# Mutations in a minibinder against a DUF3126 domain-containing protein

The target was a DUF3126 domain-containing protein from Alphaproteobacteria.

Target sequence: MNASDTAKVQRYLRQRFGNNKLSIARRENKEDSADLMLEDEFIGVVFQDNEDGETCYHVQISILEEDLDDTV

Starting binder sequence: QSRLERIRARRRFLKSALETALEMLREAKARPPSPANRRMIRRLKPIAKTILKKYLVAVKLEKEEEKIEAAENQ

Predicted structure:
């Protein structure tokens, strides 16, 4: 993903979820994806989908069992 | 855009996303072990698995739609 698209998607995610600790890290030699980070932890992948003549973005986050808090 | 072309576009995207996820997983496994790297591997596996499942469905849908269109053109 280029720097401009990365910045726009990062801004949208930060605003939508109210969390400025979210960031998108570009990978070298990855044109259609980037890492989703929370406080420098990798939590998922952002895929840029340019098929169908329109651009959209897919965010895939894995939630591990150890991520879940048992506190109420 | 035809139904077949929409199905093919999604299949192409899913193939590309799968290749990316598998490459990321291969790269992570090649790094020295660390708690952060182990967690990255554990997060990438279900991401790749989900994309693979969707890709296989897209391949099957493409083959079925190709049969339908071939029959319609007889």
């Amino acid at each position: 993903m280029n720097a401009s698209d990365t910045a726009k998607v990062q801004r949208y995610l930060r605003q939508r979820f109210g969390n400025n600790k979210l960031s998108i890290a570009r990978r070298e030699n990855k044109e259609d994806s980037a890492d989703l980070m929370l406080e420098d932890e990798f939590i998922g992948v952002v895929f840029q989908d340019n098929e169908d003549g329109e651009t959209c973005y897919h965010v895939q986050i894995s939630i591990l069992e150890e991520d879940l808090d048992d506190t109420v | 855009q035809s139904r077949l072309e929409r199905i093919r576009a999604r299949r192409r995207f899913l193939k590309s996303a799968l290749e990316t996820a598998l490459e990321m997983l291969r790269e992570a496994k090649a790094r020295p072990p660390s708690p952060a790297n182990r967690r990255m591997i554990r997060r990438l596996k279900p991401i790749a698995k989900t994309i693979l499942k969707k890709y296989l469905v897209a391949v099957k849908l493409e083959k079925e739609e190709e049969k339908i269109e071939a029959a319609e053109n007889q």

All structures and binding effects described here were predicted, not measured.

## Arg6 to Lys and Arg43 to Pro

The first candidate changed binder Arg6, which grazed target Asp52 from helix 1, and Arg43 in helix 2. Arg43 formed salt bridges with target Glu41 and Asp67, hydrogen-bonded to the backbone of Phe42 and Ser62, and lay against Ile43 and Leu64. The pair was predicted to weaken binding severely, leaving the starting design as the current lead. No reliable complex emerged; proline may have distorted helix 2.

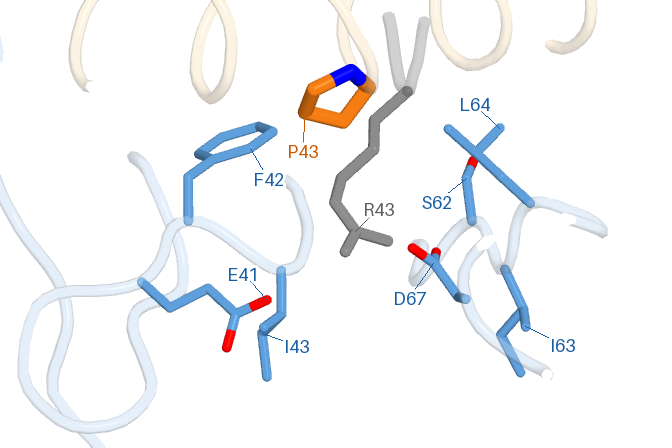
Arg43 to Pro near target Glu41, Phe42, Ser62 and Asp67, with the old side chain gray, the new one orange and target residues blue. Here and below, any dashes link polar atoms that lie close in one sampled model; some don't hold up in repeat predictions, and the text doesn't count them.

## Gln1 to Tyr and Arg12 to Tyr

The binder's terminal Gln1 hydrogen-bonded to target Asp52, and Arg12 in helix 1 paired with Glu51. With tyrosine at both positions, the modelled interface deteriorated. Tyr1 only brushed the target, while Tyr12 rested on Glu51 without a salt bridge, suggesting that this acidic loop preferred the original polar partners.

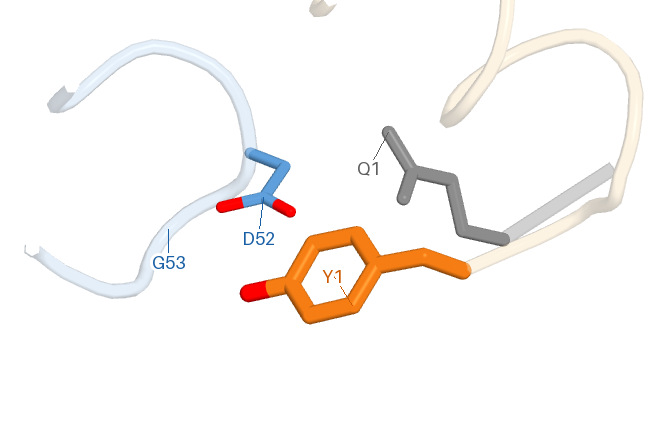
Gln1 to Tyr beside target Asp52 and Gly53.

## Phe13 to Val and Glu23 to Arg

In helix 1, Phe13 sat against target Phe47, Asp49 and His58, and binder Glu23 paired with target Lys30. The calculation strongly disfavored this candidate and could not place it reliably. Valine probably covered too little of the aromatic patch, and arginine may have repelled Lys30.

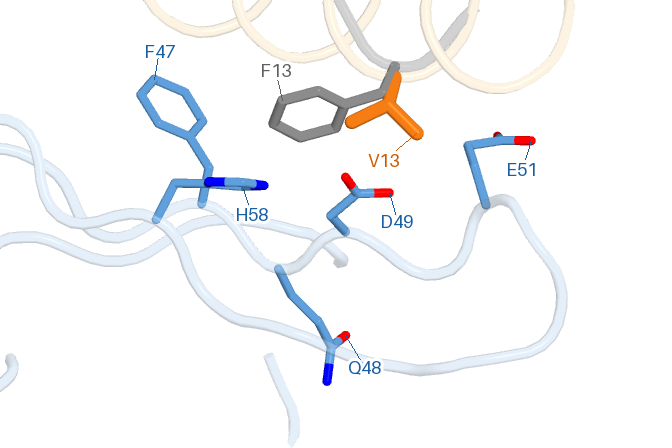
Phe13 to Val, overlaid on the earlier pose, with target Phe47, Asp49 and His58.

## Arg6 to Tyr and Ala17 to Tyr

Tyrosines replaced two helix 1 residues: Arg6, at the fringe of target Asp52, and Ala17, which touched target Phe47. This candidate came out far behind in the prediction. It had no dependable binding mode, perhaps because a large ring crowded the space that alanine had occupied.

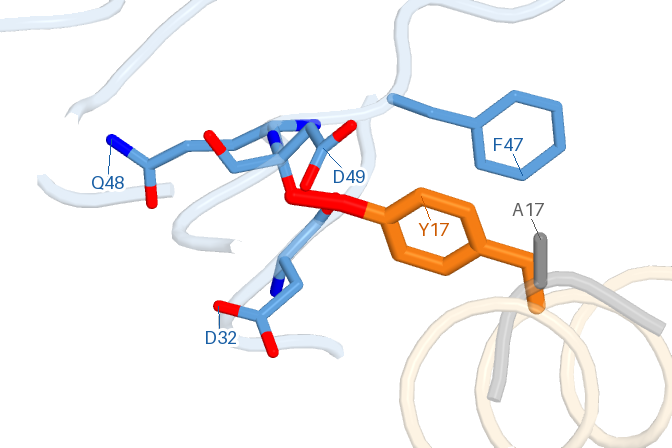
Ala17 to Tyr near target Asp32, Phe47 and Asp49.

## Met24 to Gly and Arg43 to His

Met24 in helix 1 lay across target Arg27, Phe42 and Val45, while binder Arg43 bridged to Glu41 and Asp67. Replacing both was predicted to impair binding. Gly24 scarcely reached the target, and binder Glu27 lost its salt bridge to Arg27. His43 kept contact with target Phe42, Ser62 and Leu64 but made no salt bridges. Lost packing and a more flexible helix at position 24 were plausible causes.

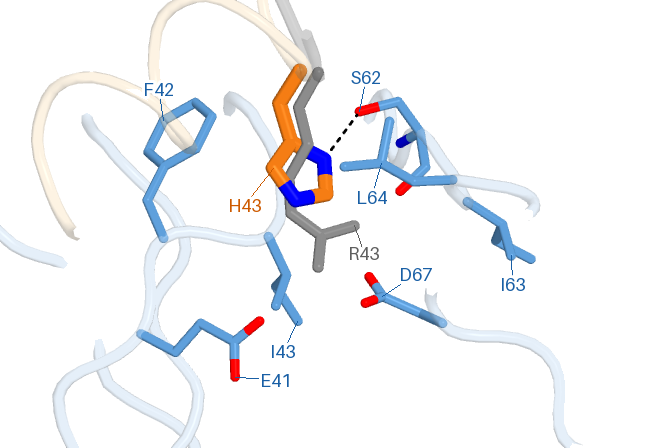
Arg43 to His among target Phe42, Ser62 and Leu64.

## Arg43 to Lys

This mutation kept the positive charge facing target Glu41 and Asp67 but removed arginine's guanidinium group. The calculation heavily disfavored it, yielding no trustworthy complex. Charge alone was apparently insufficient here, although no contacts were available to explain so large a loss.

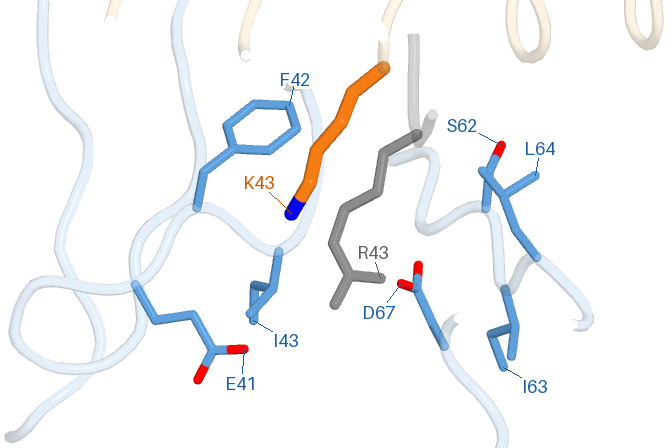
Arg43 to Lys near target Glu41, Ser62 and Asp67.

## Arg42 to Lys and Ile51 to Leu

In helix 2, Arg42 touched target Leu64 and paired with Glu66, while binder Ile51 met target Phe47. The modelled interface improved with these two conservative mutations, and the candidate became the current lead. Lys42 and Leu51 kept the same partners, so the contacts did not explain the gain.

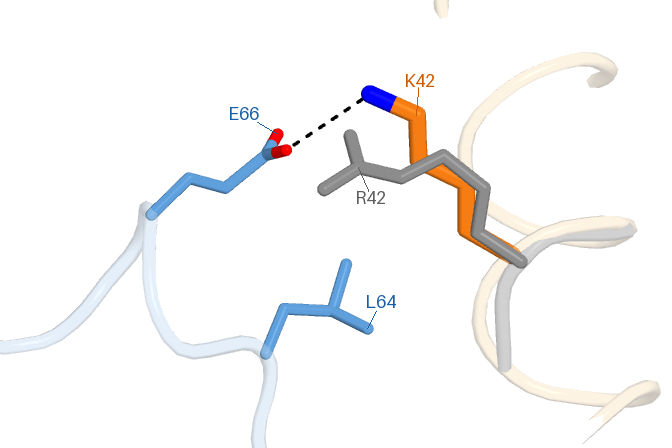
Arg42 to Lys beside target Leu64 and Glu66.

## Pro46 to Ala

Binder Pro46 sat within helix 2, making only glancing contact with target Ser62. Alanine was predicted to strengthen binding and was carried forward. It hardly touched Ser62 either, but binder Glu27 and Arg38 gained salt bridges to target Lys30 and Glu66, respectively, while binder Met24 left target Phe42. Restoring a backbone hydrogen-bond donor probably regularized the helix and adjusted how the binder sat.

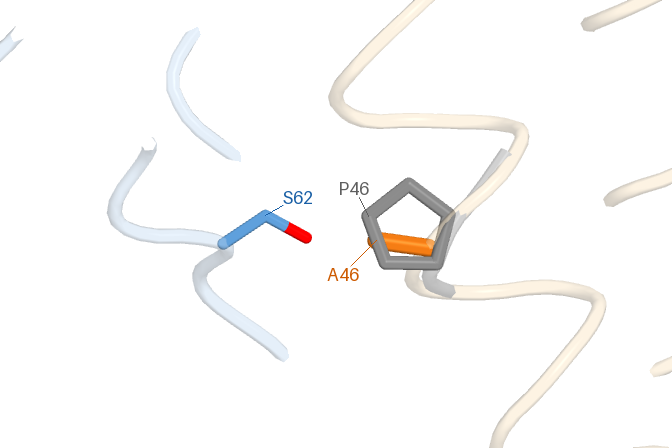
Pro46 to Ala next to target Ser62.

## Glu27 to Ala and Leu44 to Val

Glu27 in helix 1 paired with target Arg27 and Lys30 and hydrogen-bonded to Asn29; Leu44 in helix 2 leaned on target Phe42. The candidate fell behind the current lead in the prediction. Val44 still reached Phe42, whereas Ala27 made no lasting contact, making the lost charge pairing the likelier cause.

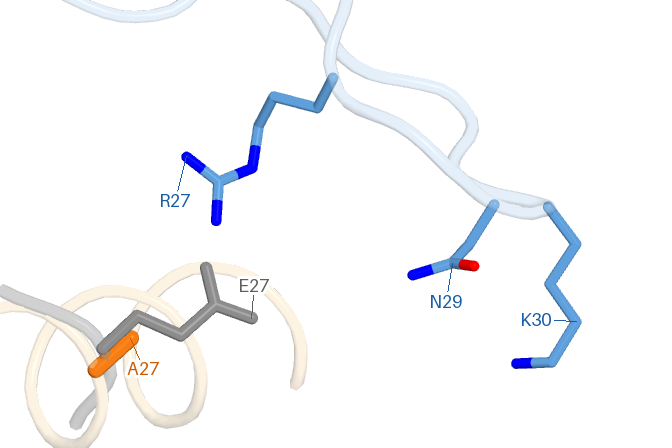
Glu27 to Ala opposite target Arg27, Asn29 and Lys30.

## Leu51 to Asp

Aspartate replaced the helix 2 leucine that rested on target Phe47. This was predicted to weaken binding. Asp51 only skimmed target Phe47 and Gln60, presumably because a short, charged side chain was a poor match for an aromatic surface.

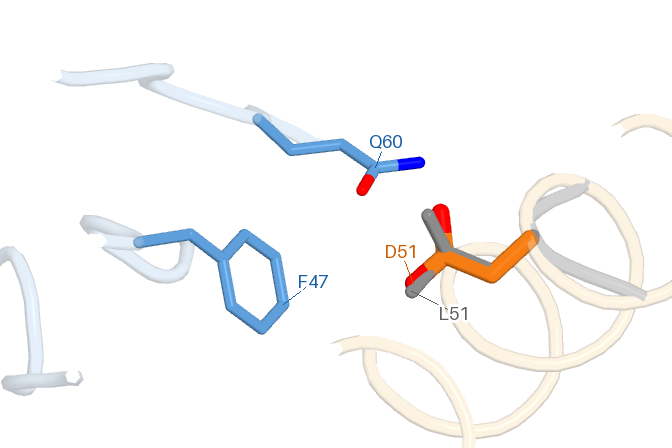
Leu51 to Asp near target Phe47 and Gln60.

## Phe13 to Lys and Met40 to Trp

Binder Phe13 covered target Phe47, Asp49, Glu51 and His58, and Met40 in helix 2 contacted target Phe42. The two mutations were predicted to impair binding greatly, and no convincing arrangement was found. Losing the ring at 13, adding bulk at 40, or both could have been responsible.

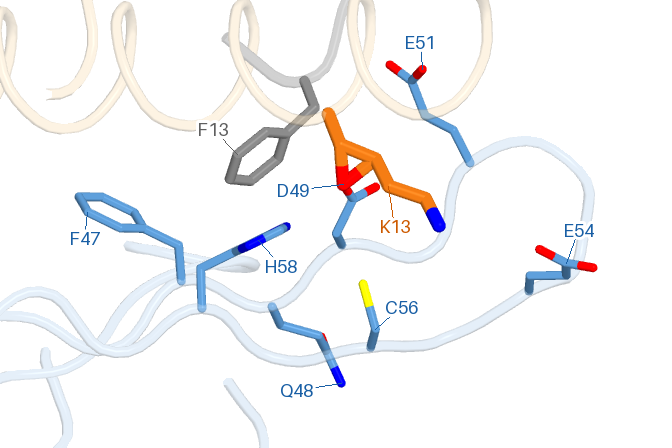
Phe13 to Lys among target Phe47, Asp49, Glu51 and His58.

## Arg43 to Val

A short hydrophobic residue replaced binder Arg43, whose polar network still included target Glu41, Asp67 and the backbone of Phe42 and Ser62. Predicted binding was essentially unchanged, and the current lead kept arginine. Val43 nestled against target Phe42 and Leu64, and binder Ile47 gained contact with target Val45. Nonpolar packing apparently could stand in for the polar network, at least in this background.

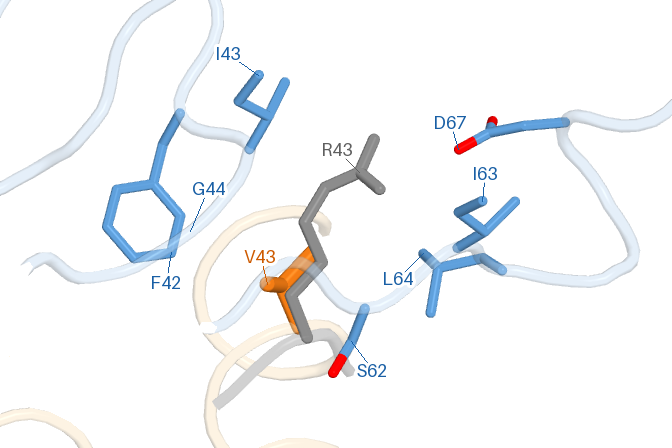
Arg43 to Val with target Phe42, Leu64 and Asp67.

## Arg39 to Pro and Met40 to Gln

In helix 2, Arg39 paired with target Glu41 and touched Leu64 and Glu66, while its neighbor Met40 met target Phe42. The modelled interface deteriorated sharply. Gln40 stayed on Phe42, but Pro39 merely grazed Leu64, and binder Arg38 lost its bridge to Glu66. Lost electrostatic attraction and a disturbed helix may both have contributed.

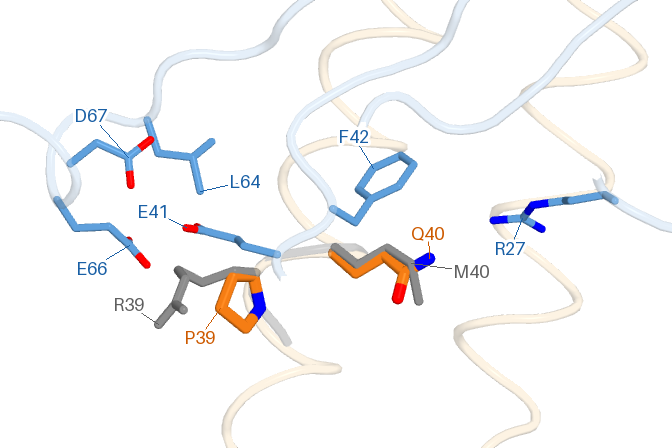
Arg39 to Pro and Met40 to Gln near target Glu41, Phe42, Leu64 and Glu66.

## Phe13 to Asp and Ile47 to Phe

Binder Phe13 occupied the patch around target Phe47 and His58, and Ile47 in helix 2 touched target Gly44, Phe47 and Gln60. The calculation strongly disfavored the pair. Asp13 retained only a faint contact with target Asn50, and the binder's new phenylalanine lay on target Val45 and Gln60. Neither position now covered target Phe47, which probably outweighed new polar contacts elsewhere.

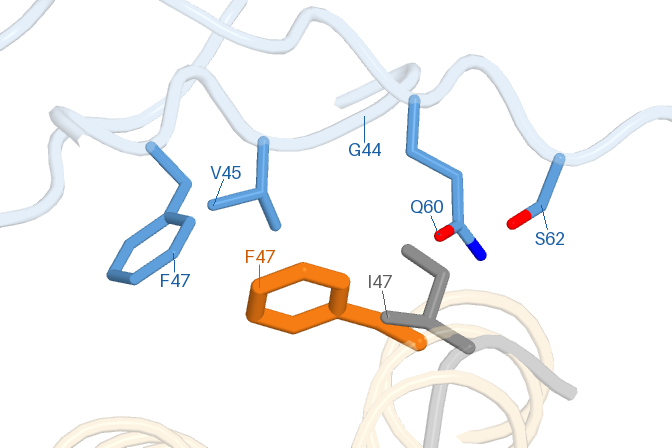
Binder Ile47 to Phe beside target Val45, Phe47 and Gln60.

## Arg12 to Phe and Thr20 to Ser

Along helix 1, Arg12 formed a salt bridge with target Glu51, and Thr20 touched target Phe47. This candidate came out behind in the prediction. Phe12 contacted Glu51 without complementing its charge, and Ser20 exchanged Phe47 for a hydrogen bond to target Ser33. That bond seemingly did not repay the lost charge pair and methyl packing.

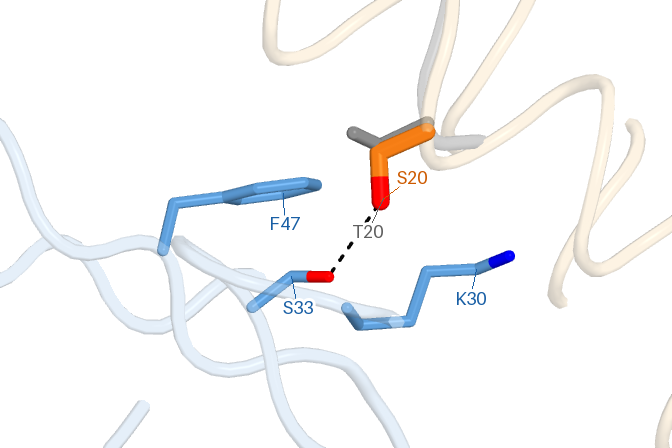
Thr20 to Ser with target Lys30, Ser33 and Phe47.

## Met24 to Tyr and Lys42 to Leu

Binder Met24 now lay against target Arg27, Lys30 and Val45, while binder Lys42 touched target Leu64 and paired with Glu66. Together the mutations were predicted to strengthen binding, and both entered the current lead. Tyr24 preserved methionine's contacts and added a hydrogen bond to target Ser33; Leu42 kept Leu64 but gave up the salt bridge. A ring with a polar tip plausibly suited the mixed surface facing position 24, though neither mutation was tested alone.

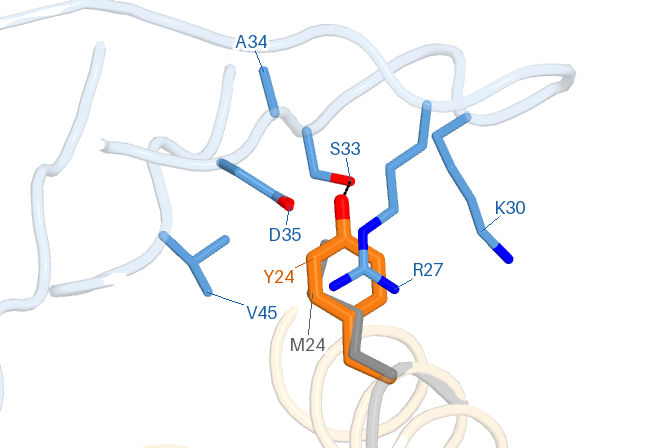
Met24 to Tyr among target Arg27, Lys30, Ser33 and Val45.

## Arg39 to His and Ile47 to Val

In the current lead, Arg39 bridged to target Glu41, Glu66 and Asp67, and binder Ile47 rested on target Phe47 and Gln60. Shortening both was predicted to impair binding severely. Val47 kept its partners, but His39 offered only a hydrogen bond to Glu66. A shorter, largely neutral side chain probably served that acidic cluster poorly.

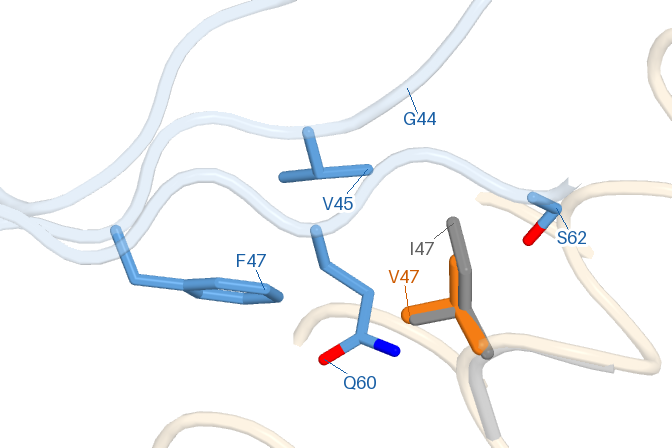
Binder Ile47 to Val near target Phe47 and Gln60.

## Phe13 to Glu and Glu23 to Asp

This candidate altered binder Phe13, seated on target Phe47, Asp49, Glu51 and His58, and binder Glu23, the partner of target Lys30. The modelled interface deteriorated. Asp23 maintained the salt bridge, whereas Glu13 lost Phe47 and brought a negative charge close to Asp49, the more likely source of the penalty.

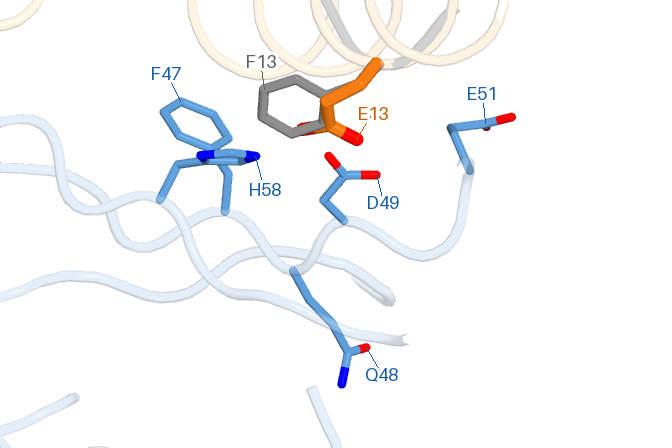
Phe13 to Glu beside target Phe47, Asp49 and His58.

## Phe13 to His and Ala17 to Tyr

Binder Phe13 and Ala17, a helical turn apart, both contacted target Phe47. Their replacement came out far behind in the prediction. His13 hydrogen-bonded to target Asp49 and Glu51 but left Phe47 and His58, which Tyr17 now covered. Binder Ala9 and Arg12 lost some packing against the acidic loop, suggesting that helix 1 had been nudged out of place.

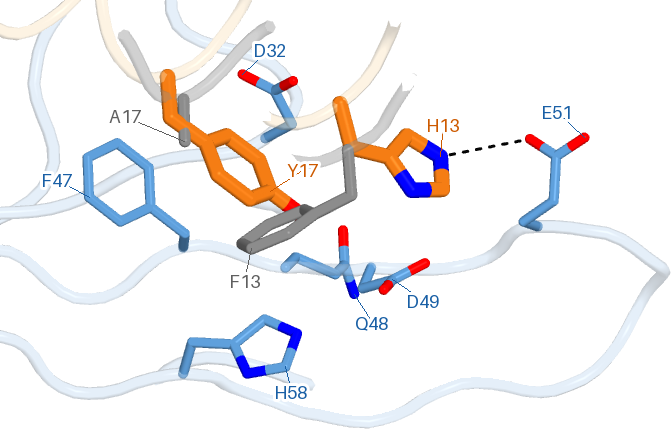
Phe13 to His and Ala17 to Tyr with target Phe47, Asp49, Glu51 and His58.

## The final design and the target's preferences

The best design carried Met24 to Tyr, Arg42 to Leu (by way of lysine), Pro46 to Ala and Ile51 to Leu. It came out far ahead of the start in the prediction, with a confidently modelled interface.

Final binder sequence: QSRLERIRARRRFLKSALETALEYLREAKARPPSPANRRMILRLKAIAKTLLKKYLVAVKLEKEEEKIEAAENQ

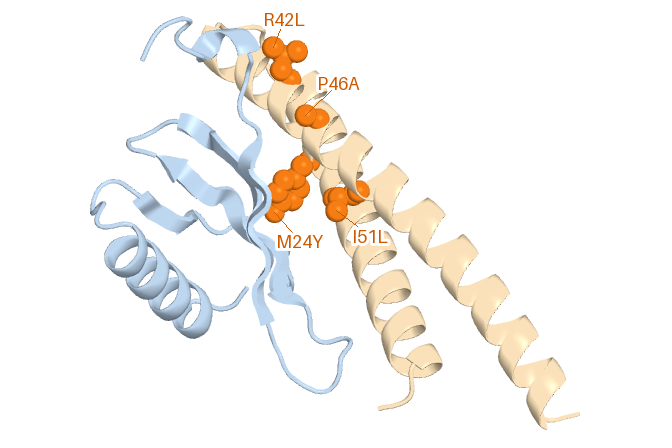
The final complex, with the target pale blue, the binder pale orange and side chains that differ from the start as orange spheres.

The predictions favored a binder that covered the target's exposed strands with largely nonpolar side chains. Binder Phe13, a small Ala17, Thr20, Ile47 and Leu51 surrounded target Phe47. Binder Met40 and Leu44 covered target Phe42, Leu42 met target Leu64, and Tyr24 combined packing with a hydrogen bond.

Around that core, they favored complementary charges: binder Arg12 toward target Glu51, acidic residues at 23 and 27 toward target Lys30 and Arg27, and binder Arg39 toward target Glu41, Glu66 and Asp67. Position 43 accepted arginine or valine, whereas lysine fared badly in the starting background.

The calculation disfavored aspartate at 51 and preferred alanine to proline at 46. Every candidate that replaced Phe13 or Arg39, put tyrosine at 17 or added proline to helix 2 also fell behind, so these looked best avoided, although each was tested only alongside another mutation.